Mutating an antibody Fv against a DUF6894 domain-containing protein

The target, from Nitrobacteraceae: MPKYHFEIVDGFRLEDPIGQDCSSDAQARDVAERMARQIAEDIQREDSARKVVVLDDHGGEVYKAQIDLAPEDDTPM

The starting Fv: VH: EVQLQQSGAELVKPGASVKLSCTSSGFKSTLVSIQWVKQRPEEGLEWIGRIDLFFEDIKYDPKFQGKATITVDTSSNTAYLQLNSLTSEDTALYYCTRTPLFPGLLKEYWGQGTLVTVSA VL: DIQMTQSPASLSASVGETVTITCRASGNIRNFLSWFQQKQGKSPQLLVYSASNLEDGVPSRFSGSGSGTQYSLKINSLQPEDFGTYYCQHSYSDSWTFGGGTKLEIK

Here is the predicted structure of the unmutated complex.
């Protein structure tokens, strides 16, 4: 299975050296969105400056998820 | 405030098994690993393994493969450590931790430890 | 798997002195290293994460440094409450192994 790394990026990078196996880029994006929502809930605030960044095992960026405290709705984006 | 409450001391016979618990309260997050750490009397810290609550994977130090089994019950926010085939070398204090996937974003917490005494 | 060698195993120092404790990894751990303090009879407490970042509430007289395979914890101006045992732990690979510990005794 391809390996992906889930990192927090904000001017200081919180790296993920081990990574996780995901079946596809699509699965990794879903993981990142779930992670971003959990971060927002944990810190009890939105954070438009920080994102959960998905990297493939070669360091290529696959996706960025916003850290948003709002319930899952798509307006406004 | 986040608290990790570990189960009470155990006095067990050689060859038995024991199951220790570690319950989180005050703050629920799945962006953590639960680590288990062994400390024999007057000795250092020995890493047993961890369970990642977000990715739901488990890693063990090779020395504890077959000795230790880590599980979690998410409905009760409780992680468990089962130790099999106990010997006098298993007499130790066992800690659990709540270690964030992203240090500095969330705090790391340690339980109070559970003493396991293996005595004939 | 990565081994951690911590030194010294023990040391004695006076209040006001500066001490340094080191950890050497058998392979590059890219600053995925934490320092813990364990006071006698207590659970370990995190002091430093990611090699050089102080956990909230830790006094500024503690500092971490290093890279690659060599890491240090420095305690400036030792206080009586700094007595205890110090451990490093890496989190770079599957096994998150600890160093052997450094027992710090204050004269």
């Amino acid at each position: 299975m391809p390996k992906y790394h889930f990192e927090i990026v904000d001017g200081f990078r919180l790296e993920d050296p081990i990574g996780q196996d995901c079946s596809s880029d699509a699965q990794a994006r879903d993981v990142a969105e779930r992670m971003a929502r959990q971060i927002a809930e944990d810190i009890q605030r939105e954070d438009s400056a920080r994102k959960v960044v998905v990297l493939d095992d070669h360091g290529g960026e696959v996706y960025k998820a916003q850290i948003d405290l709002a319930p899952e709705d798509d307006t406004p984006m | 405030e986040v608290q990790l409450q570990q189960s009470g001391a155990e006095l067990v016979k050689p060859g038995a098994s024991v199951k220790l618990s570690c319950t989180s309260s005050g703050f629920k997050s799945t962006l953590v690993s639960i680590q288990w750490v062994k400390q024999r009397p007057e000795e250092g810290l020995e890493w047993i393994g961890r369970i990642d609550l977000f990715f739901e994977d488990i890693k063990y130090d090779p020395k504890f493969q077959g000795k230790a089994t880590i599980t979690v019950d998410t409905s009760s926010n409780t992680a468990y450590l089962q130790l099999n085939s106990l010997t006098s070398e298993d007499t130790a204090l066992y800690y659990c931790t709540r270690t964030p996937l992203f240090p500095g974003l969330l705090k790391e917490y340690w339980g109070q430890g559970t003493l396991v005494t293996v005595s004939a | 798997d990565i081994q951690m060698t911590q030194s010294p195993a023990s040391l004695s120092a006076s209040v006001g002195e500066t001490v340094t404790i080191t950890c050497r990894a058998s392979g590059n751990i890219r600053n995925f290293l934490s320092w813990f303090q364990q006071k006698q009879g207590k659970s370990p407490q995190l002091l430093v994460y990611s090699a050089s970042n102080l956990e909230d509430g830790v006094p500024s007289r503690f500092s971490g440094s290093g890279s690659g395979t060599q890491y240090s914890l420095k305690i400036n101006s030792l206080q009586p409450e700094d007595f205890g045992t110090y451990y490093c732990q890496h989190s770079y690979s599957d096994s998150w192994t600890f160093g052997g510990g450094t027992k710090l005794e204050i004269k």

The site combined a helical face of the target (V31, R34, M35, Q38, I39, D42), a strand (F6 to I8) and a loop (L14 to Q20). Heavy-chain L31, F54 and F55 lay against the helix, heavy-chain F102 reached between helix and strand, and the light chain met the loop. Numbering is sequential along each chain rather than by an antibody scheme. All structures and outcomes here were computed, and none was measured at the bench.

Step 1. With heavy-chain D57N and F102Y and light-chain S93M, predicted affinity rose. In CDR-H3, Y102 kept phenylalanine's packing on target I8, L14 and M35, gave up E7 and I39, and added a hydrogen bond to the F6 backbone. N57 formed a new hydrogen bond to target Q20, and the longer M93 reached target I18. This step alone could not apportion the credit. All three mutations were carried forward in the running best.

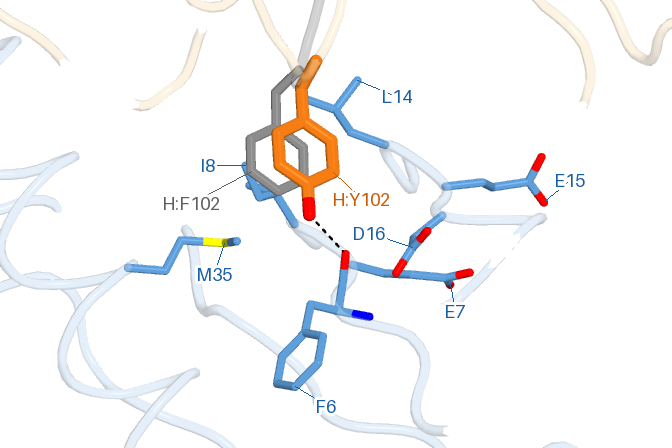
Heavy-chain F102Y near target F6, I8, L14 and M35, with the old side chain gray, the new one orange and target residues blue. These views use one predicted model apiece and draw its polar contacts as dashes; the description keeps to bonds found in a majority of the models.

Step 2. Heavy-chain L31Y, D52R and Y102G were predicted to destabilize the complex severely, and no reliable binding mode emerged. Glycine removed the ring and hydroxyl that had engaged the target strand, while larger residues arrived at 31, against the helix, and at 52, near target Q20. Any of these could have contributed.

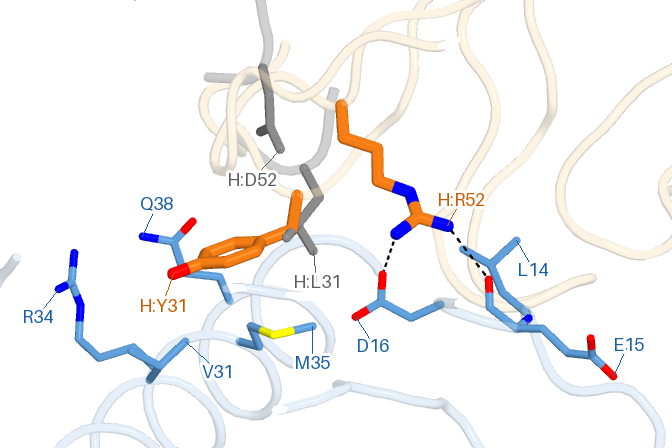
Heavy-chain L31Y and D52R with target L14, E15, R34, M35 and Q38.

Step 3. Heavy-chain L31I, F55G and Y102W lowered predicted affinity sharply, leaving the Fv without a dependable placement. Glycine could not replace the CDR-H2 ring that had covered target F6, Q20 and M35, and tryptophan may have been too large for the space at 102.

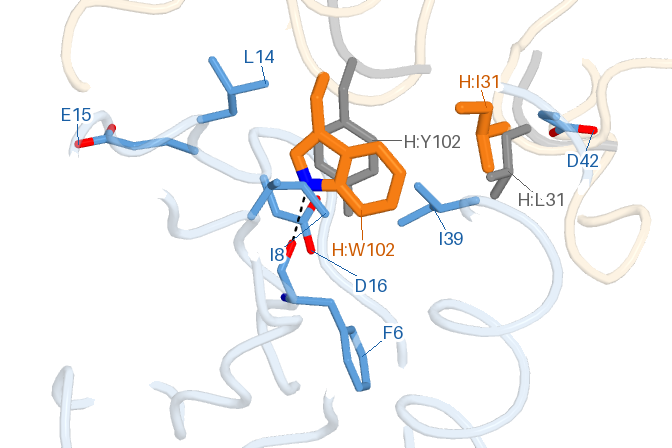
Heavy-chain Y102W and L31I with target F6, I8, L14, I39 and D42.

Step 4. After heavy-chain L31E, F54W and F55L, predicted affinity fell steeply, and the modelled complex was too uncertain to read. All three original residues had touched target M35. A carboxylate beside that greasy patch, with both phenylalanines resized, plausibly spoiled the fit.

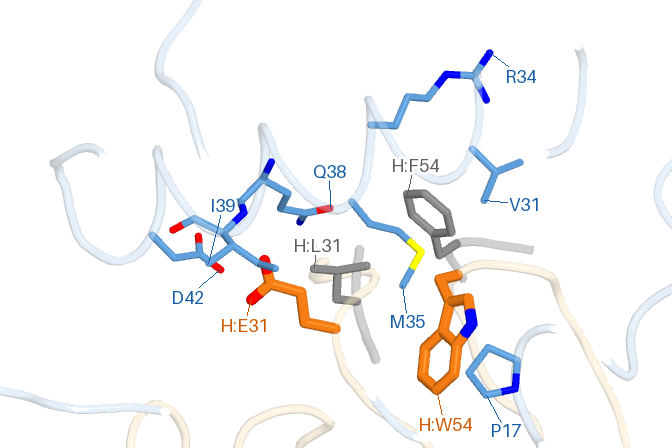
Heavy-chain L31E and F54W with target V31, R34, M35, Q38 and I39.

Step 5. Heavy-chain S33T and Y102I with light-chain M93S were predicted to destabilize the complex. I102 still packed on target I8 and L14 and picked up I39, but lost M35 and could not hydrogen-bond to F6. S93 only grazed target I18, and position 33 made no lasting contact either way.

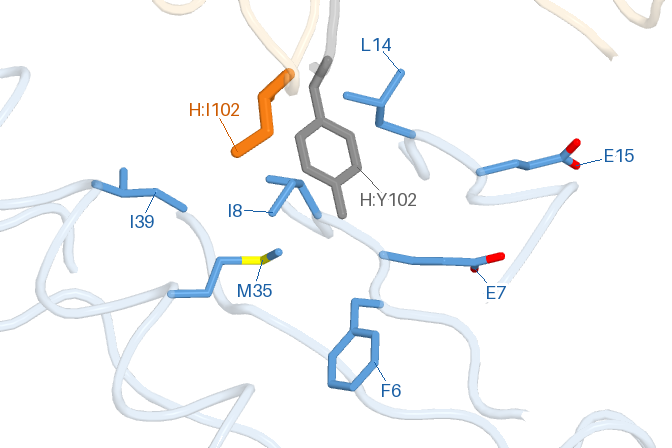
Heavy-chain Y102I with target F6, I8, L14, M35 and I39.

Step 6. Heavy-chain F55T with light-chain F32A and D94L brought a large fall in predicted affinity. T55 retained target Q20 but no longer reached F6 or M35. A32 lost target E15 and P17, and light-chain Y92 also came off P17. New packing of L94 on target I18 apparently could not offset the removal of two rings.

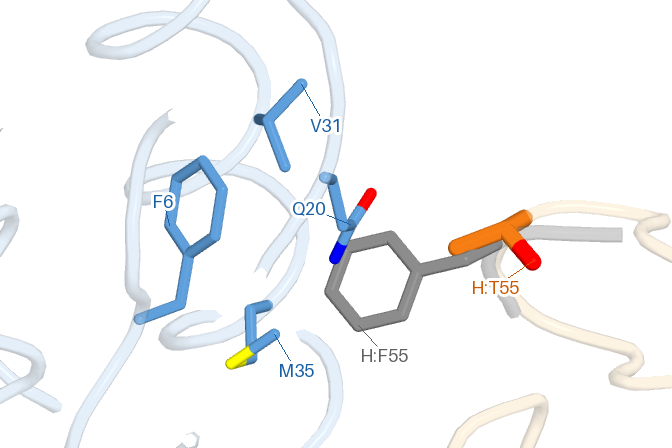
Heavy-chain F55T with target F6, Q20, V31 and M35.

Step 7. Heavy-chain Y102F alone lowered predicted affinity. The ring still packed on target I8, L14 and M35, and regained I39, but the hydrogen bond to the F6 backbone disappeared. This isolated the hydroxyl, whose likely value lay in satisfying a backbone group amid hydrophobic side chains.

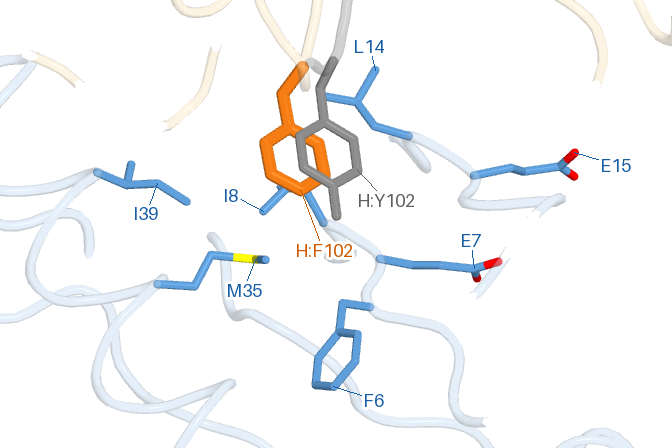
Heavy-chain Y102F with target F6, I8, L14, M35 and I39.

Step 8. Heavy-chain F54L and light-chain F32L and D94E were together predicted to destabilize the complex. L54 held target M35 but lost V31 and R34, and heavy-chain F55 shifted from M35 to V31. L32 merely brushed target P17, while E94 found no partner. Leucine seemed to lack the breadth of the rings it replaced.

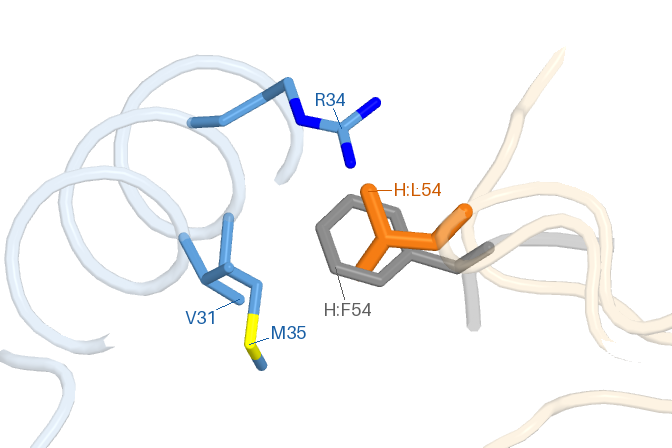
Heavy-chain F54L with target V31, R34 and M35.

Step 9. Under heavy-chain E56D and Y102F plus light-chain M93S, predicted affinity fell. The hydrogen bond to target F6 and the packing on I18 were lost, and position 56 stayed clear of the target. Since Y102F had been unfavorable by itself, this said little about the other two mutations.

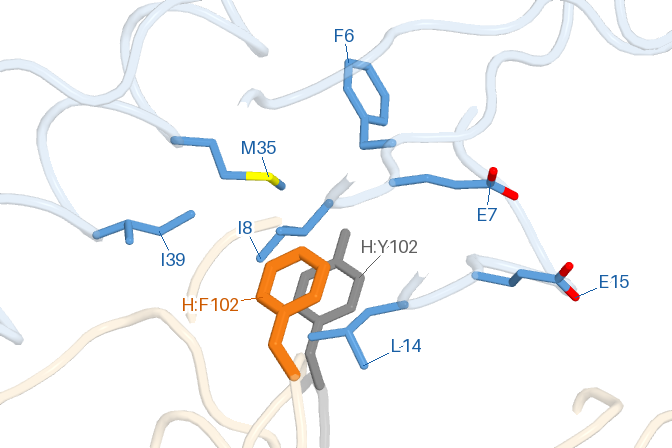
Heavy-chain Y102F with target F6, E7, I8, L14 and M35.

Step 10. Heavy-chain N57T left predicted affinity essentially unchanged. Threonine lost the hydrogen bond to target Q20 and made only glancing contact, so that bond probably contributed little, as often happens when water can substitute. The running best kept N57.

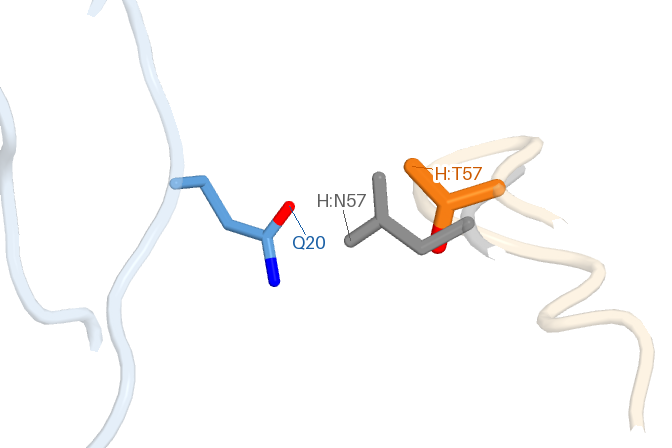
Heavy-chain N57T with target Q20.

Step 11. Heavy-chain F54L, F55T and Y102A were predicted to destabilize the complex greatly, and no credible docking remained. Every aromatic ring around target M35 had been replaced by something smaller, presumably leaving too little surface to bury.

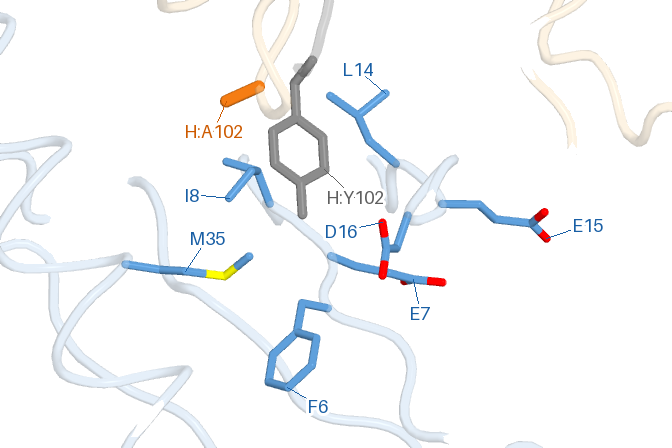
Heavy-chain Y102A with target F6, I8, L14 and M35.

Step 12. With heavy-chain Y102K alone, predicted affinity dropped. Lysine preserved the hydrogen bond to the target F6 backbone and the packing on I8 and L14, but lost M35, as did heavy-chain L31. Read alongside step 7, this suggested that the position needed both a donor and a ring. Placing a charge in such greasy surroundings may also have cost something.

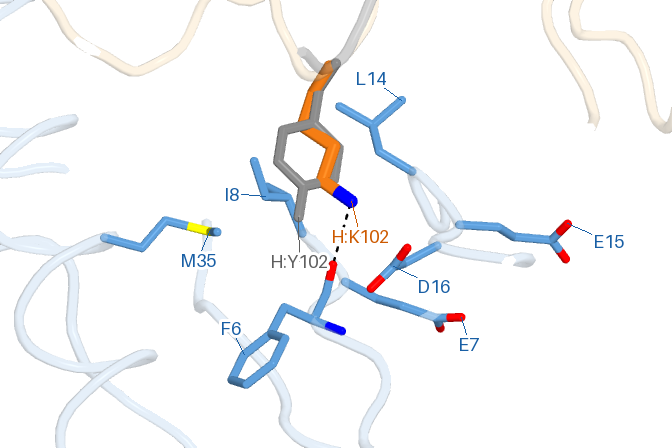
Heavy-chain Y102K with target F6, I8, L14 and M35.

Step 13. Heavy-chain L106H was predicted to stabilize the complex. Leucine had simply rested against target D42, whereas histidine kept that packing and added a hydrogen bond, which likely suited a carboxylate better. Nearby, heavy-chain Y102 gained target E15, and heavy-chain L105 moved from I39 to I8. H106 joined the running best.

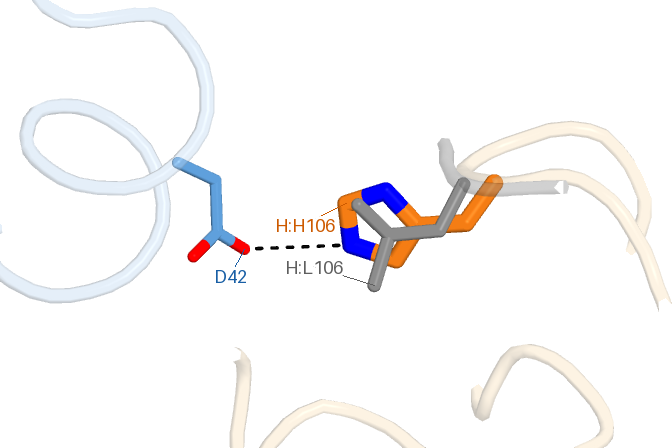
Heavy-chain L106H with target D42.

Step 14. Heavy-chain S29T, F55Y and Y102F sent predicted affinity far down. T29 preserved serine's hydrogen bond to target D42, but Y55 lost F6 and M35, keeping only Q20, and F102 lost its contacts with F6 and E15. The fall was larger than for Y102F alone on the earlier design, hinting that a hydroxyl fitted poorly at 55.

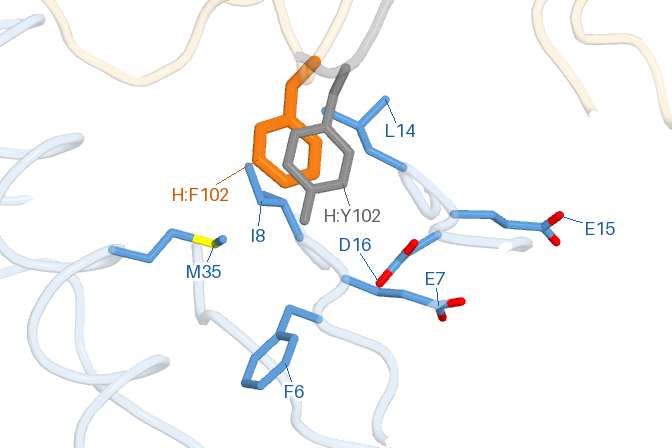
Heavy-chain Y102F with target F6, I8, L14, E15 and M35.

Step 15. Heavy-chain L31Y, by itself, was predicted to destabilize the complex strongly. In CDR-H1, tyrosine still touched target M35 and I39 but lost Q38, and heavy-chain F55 came off M35. Other contacts appeared, including heavy-chain F54 on Q38, so the contacts did not fully explain so large a loss. The bulkier ring may have disturbed the seating on the helix.

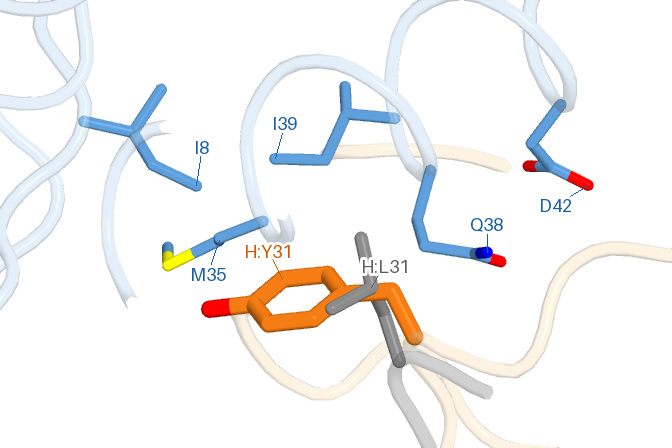
Heavy-chain L31Y with target I8, M35, Q38, I39 and D42.

Step 16. Light-chain R30K made no appreciable difference to predicted affinity. The starting design's salt bridge from R30 to target E15 was no longer steady in the running best, and lysine only skimmed E15. Either cation seemed to serve, and R30 was retained.

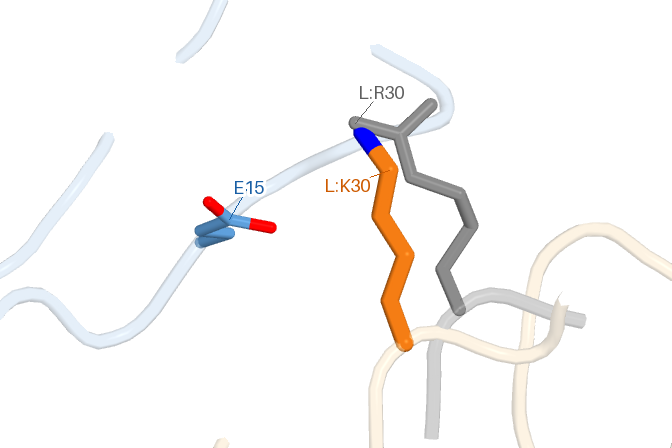
Light-chain R30K with target E15.

Step 17. Heavy-chain F54Y and Y102F with light-chain Y92M cut predicted affinity drastically, and the Fv could not be placed with confidence. The mutations removed the donor to target F6, added a hydroxyl to the ring on V31 and M35, and took a ring off P17. Their effects could not be separated.

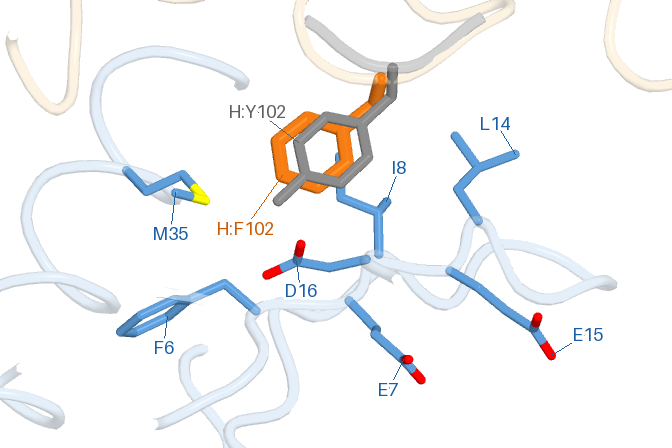
Heavy-chain Y102F with target F6, I8, L14, E15 and M35.

Step 18. Heavy-chain F54H, N57S and Y102K were predicted to destabilize the complex profoundly, with no trustworthy arrangement to inspect. Lysine at 102 had already been unfavorable alone, and a polar histidine against target V31 and M35 may have compounded the loss.

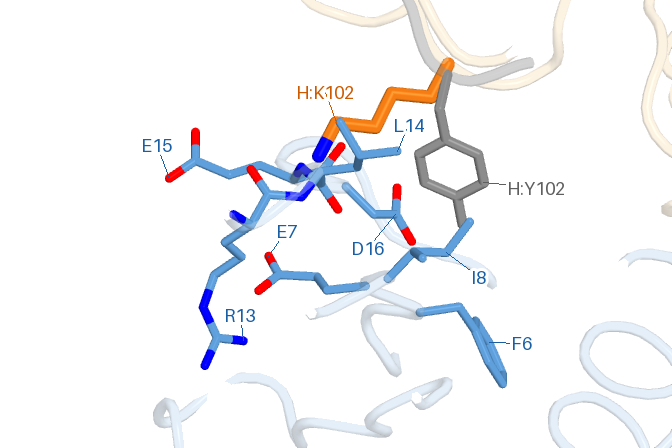
Heavy-chain Y102K, laid onto the earlier design's pose, with target F6, I8, L14 and E15.

The best design overall came from step 13 and carried heavy-chain D57N, F102Y and L106H with light-chain S93M. Its predicted affinity was far above the start's, with moderate confidence in the modelled interface.

The final Fv: VH: EVQLQQSGAELVKPGASVKLSCTSSGFKSTLVSIQWVKQRPEEGLEWIGRIDLFFENIKYDPKFQGKATITVDTSSNTAYLQLNSLTSEDTALYYCTRTPLYPGLHKEYWGQGTLVTVSA VL: DIQMTQSPASLSASVGETVTITCRASGNIRNFLSWFQQKQGKSPQLLVYSASNLEDGVPSRFSGSGSGTQYSLKINSLQPEDFGTYYCQHSYMDSWTFGGGTKLEIK

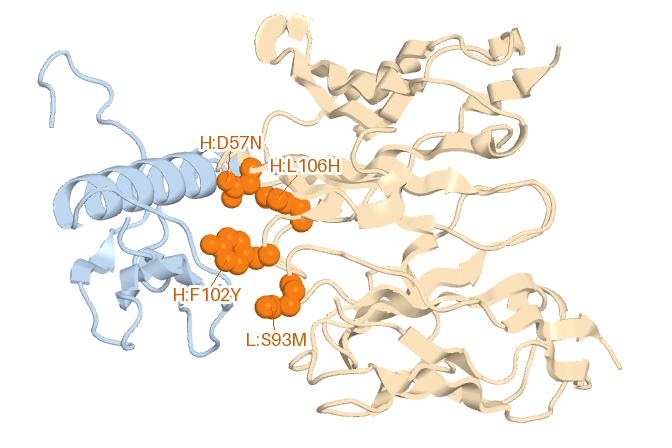
The final complex, with the target pale blue, the binder pale orange and side chains that differ from the start as orange spheres.

The predictions favored a hydrophobic cluster around target M35, supported by well-placed hydrogen bonds. Single mutations gave the clearest evidence, all in the heavy chain: tyrosine at 102 to pack on I8, L14 and M35 while bonding to the F6 backbone, histidine at 106 to engage D42, and leucine rather than tyrosine at 31. Combined mutations suggested, less directly, keeping heavy-chain F54 and F55 on the helix and light-chain F32 and Y92 on target P17. Heavy-chain S29 and T30 supplied further hydrogen bonds to target D42 and Q38, while heavy-chain 57 and light-chain 30 tolerated conservative swaps. The predictions argued against shrinking the interface rings, adding bulk at heavy-chain 31, or putting charge or unpartnered polar groups into the cluster around M35.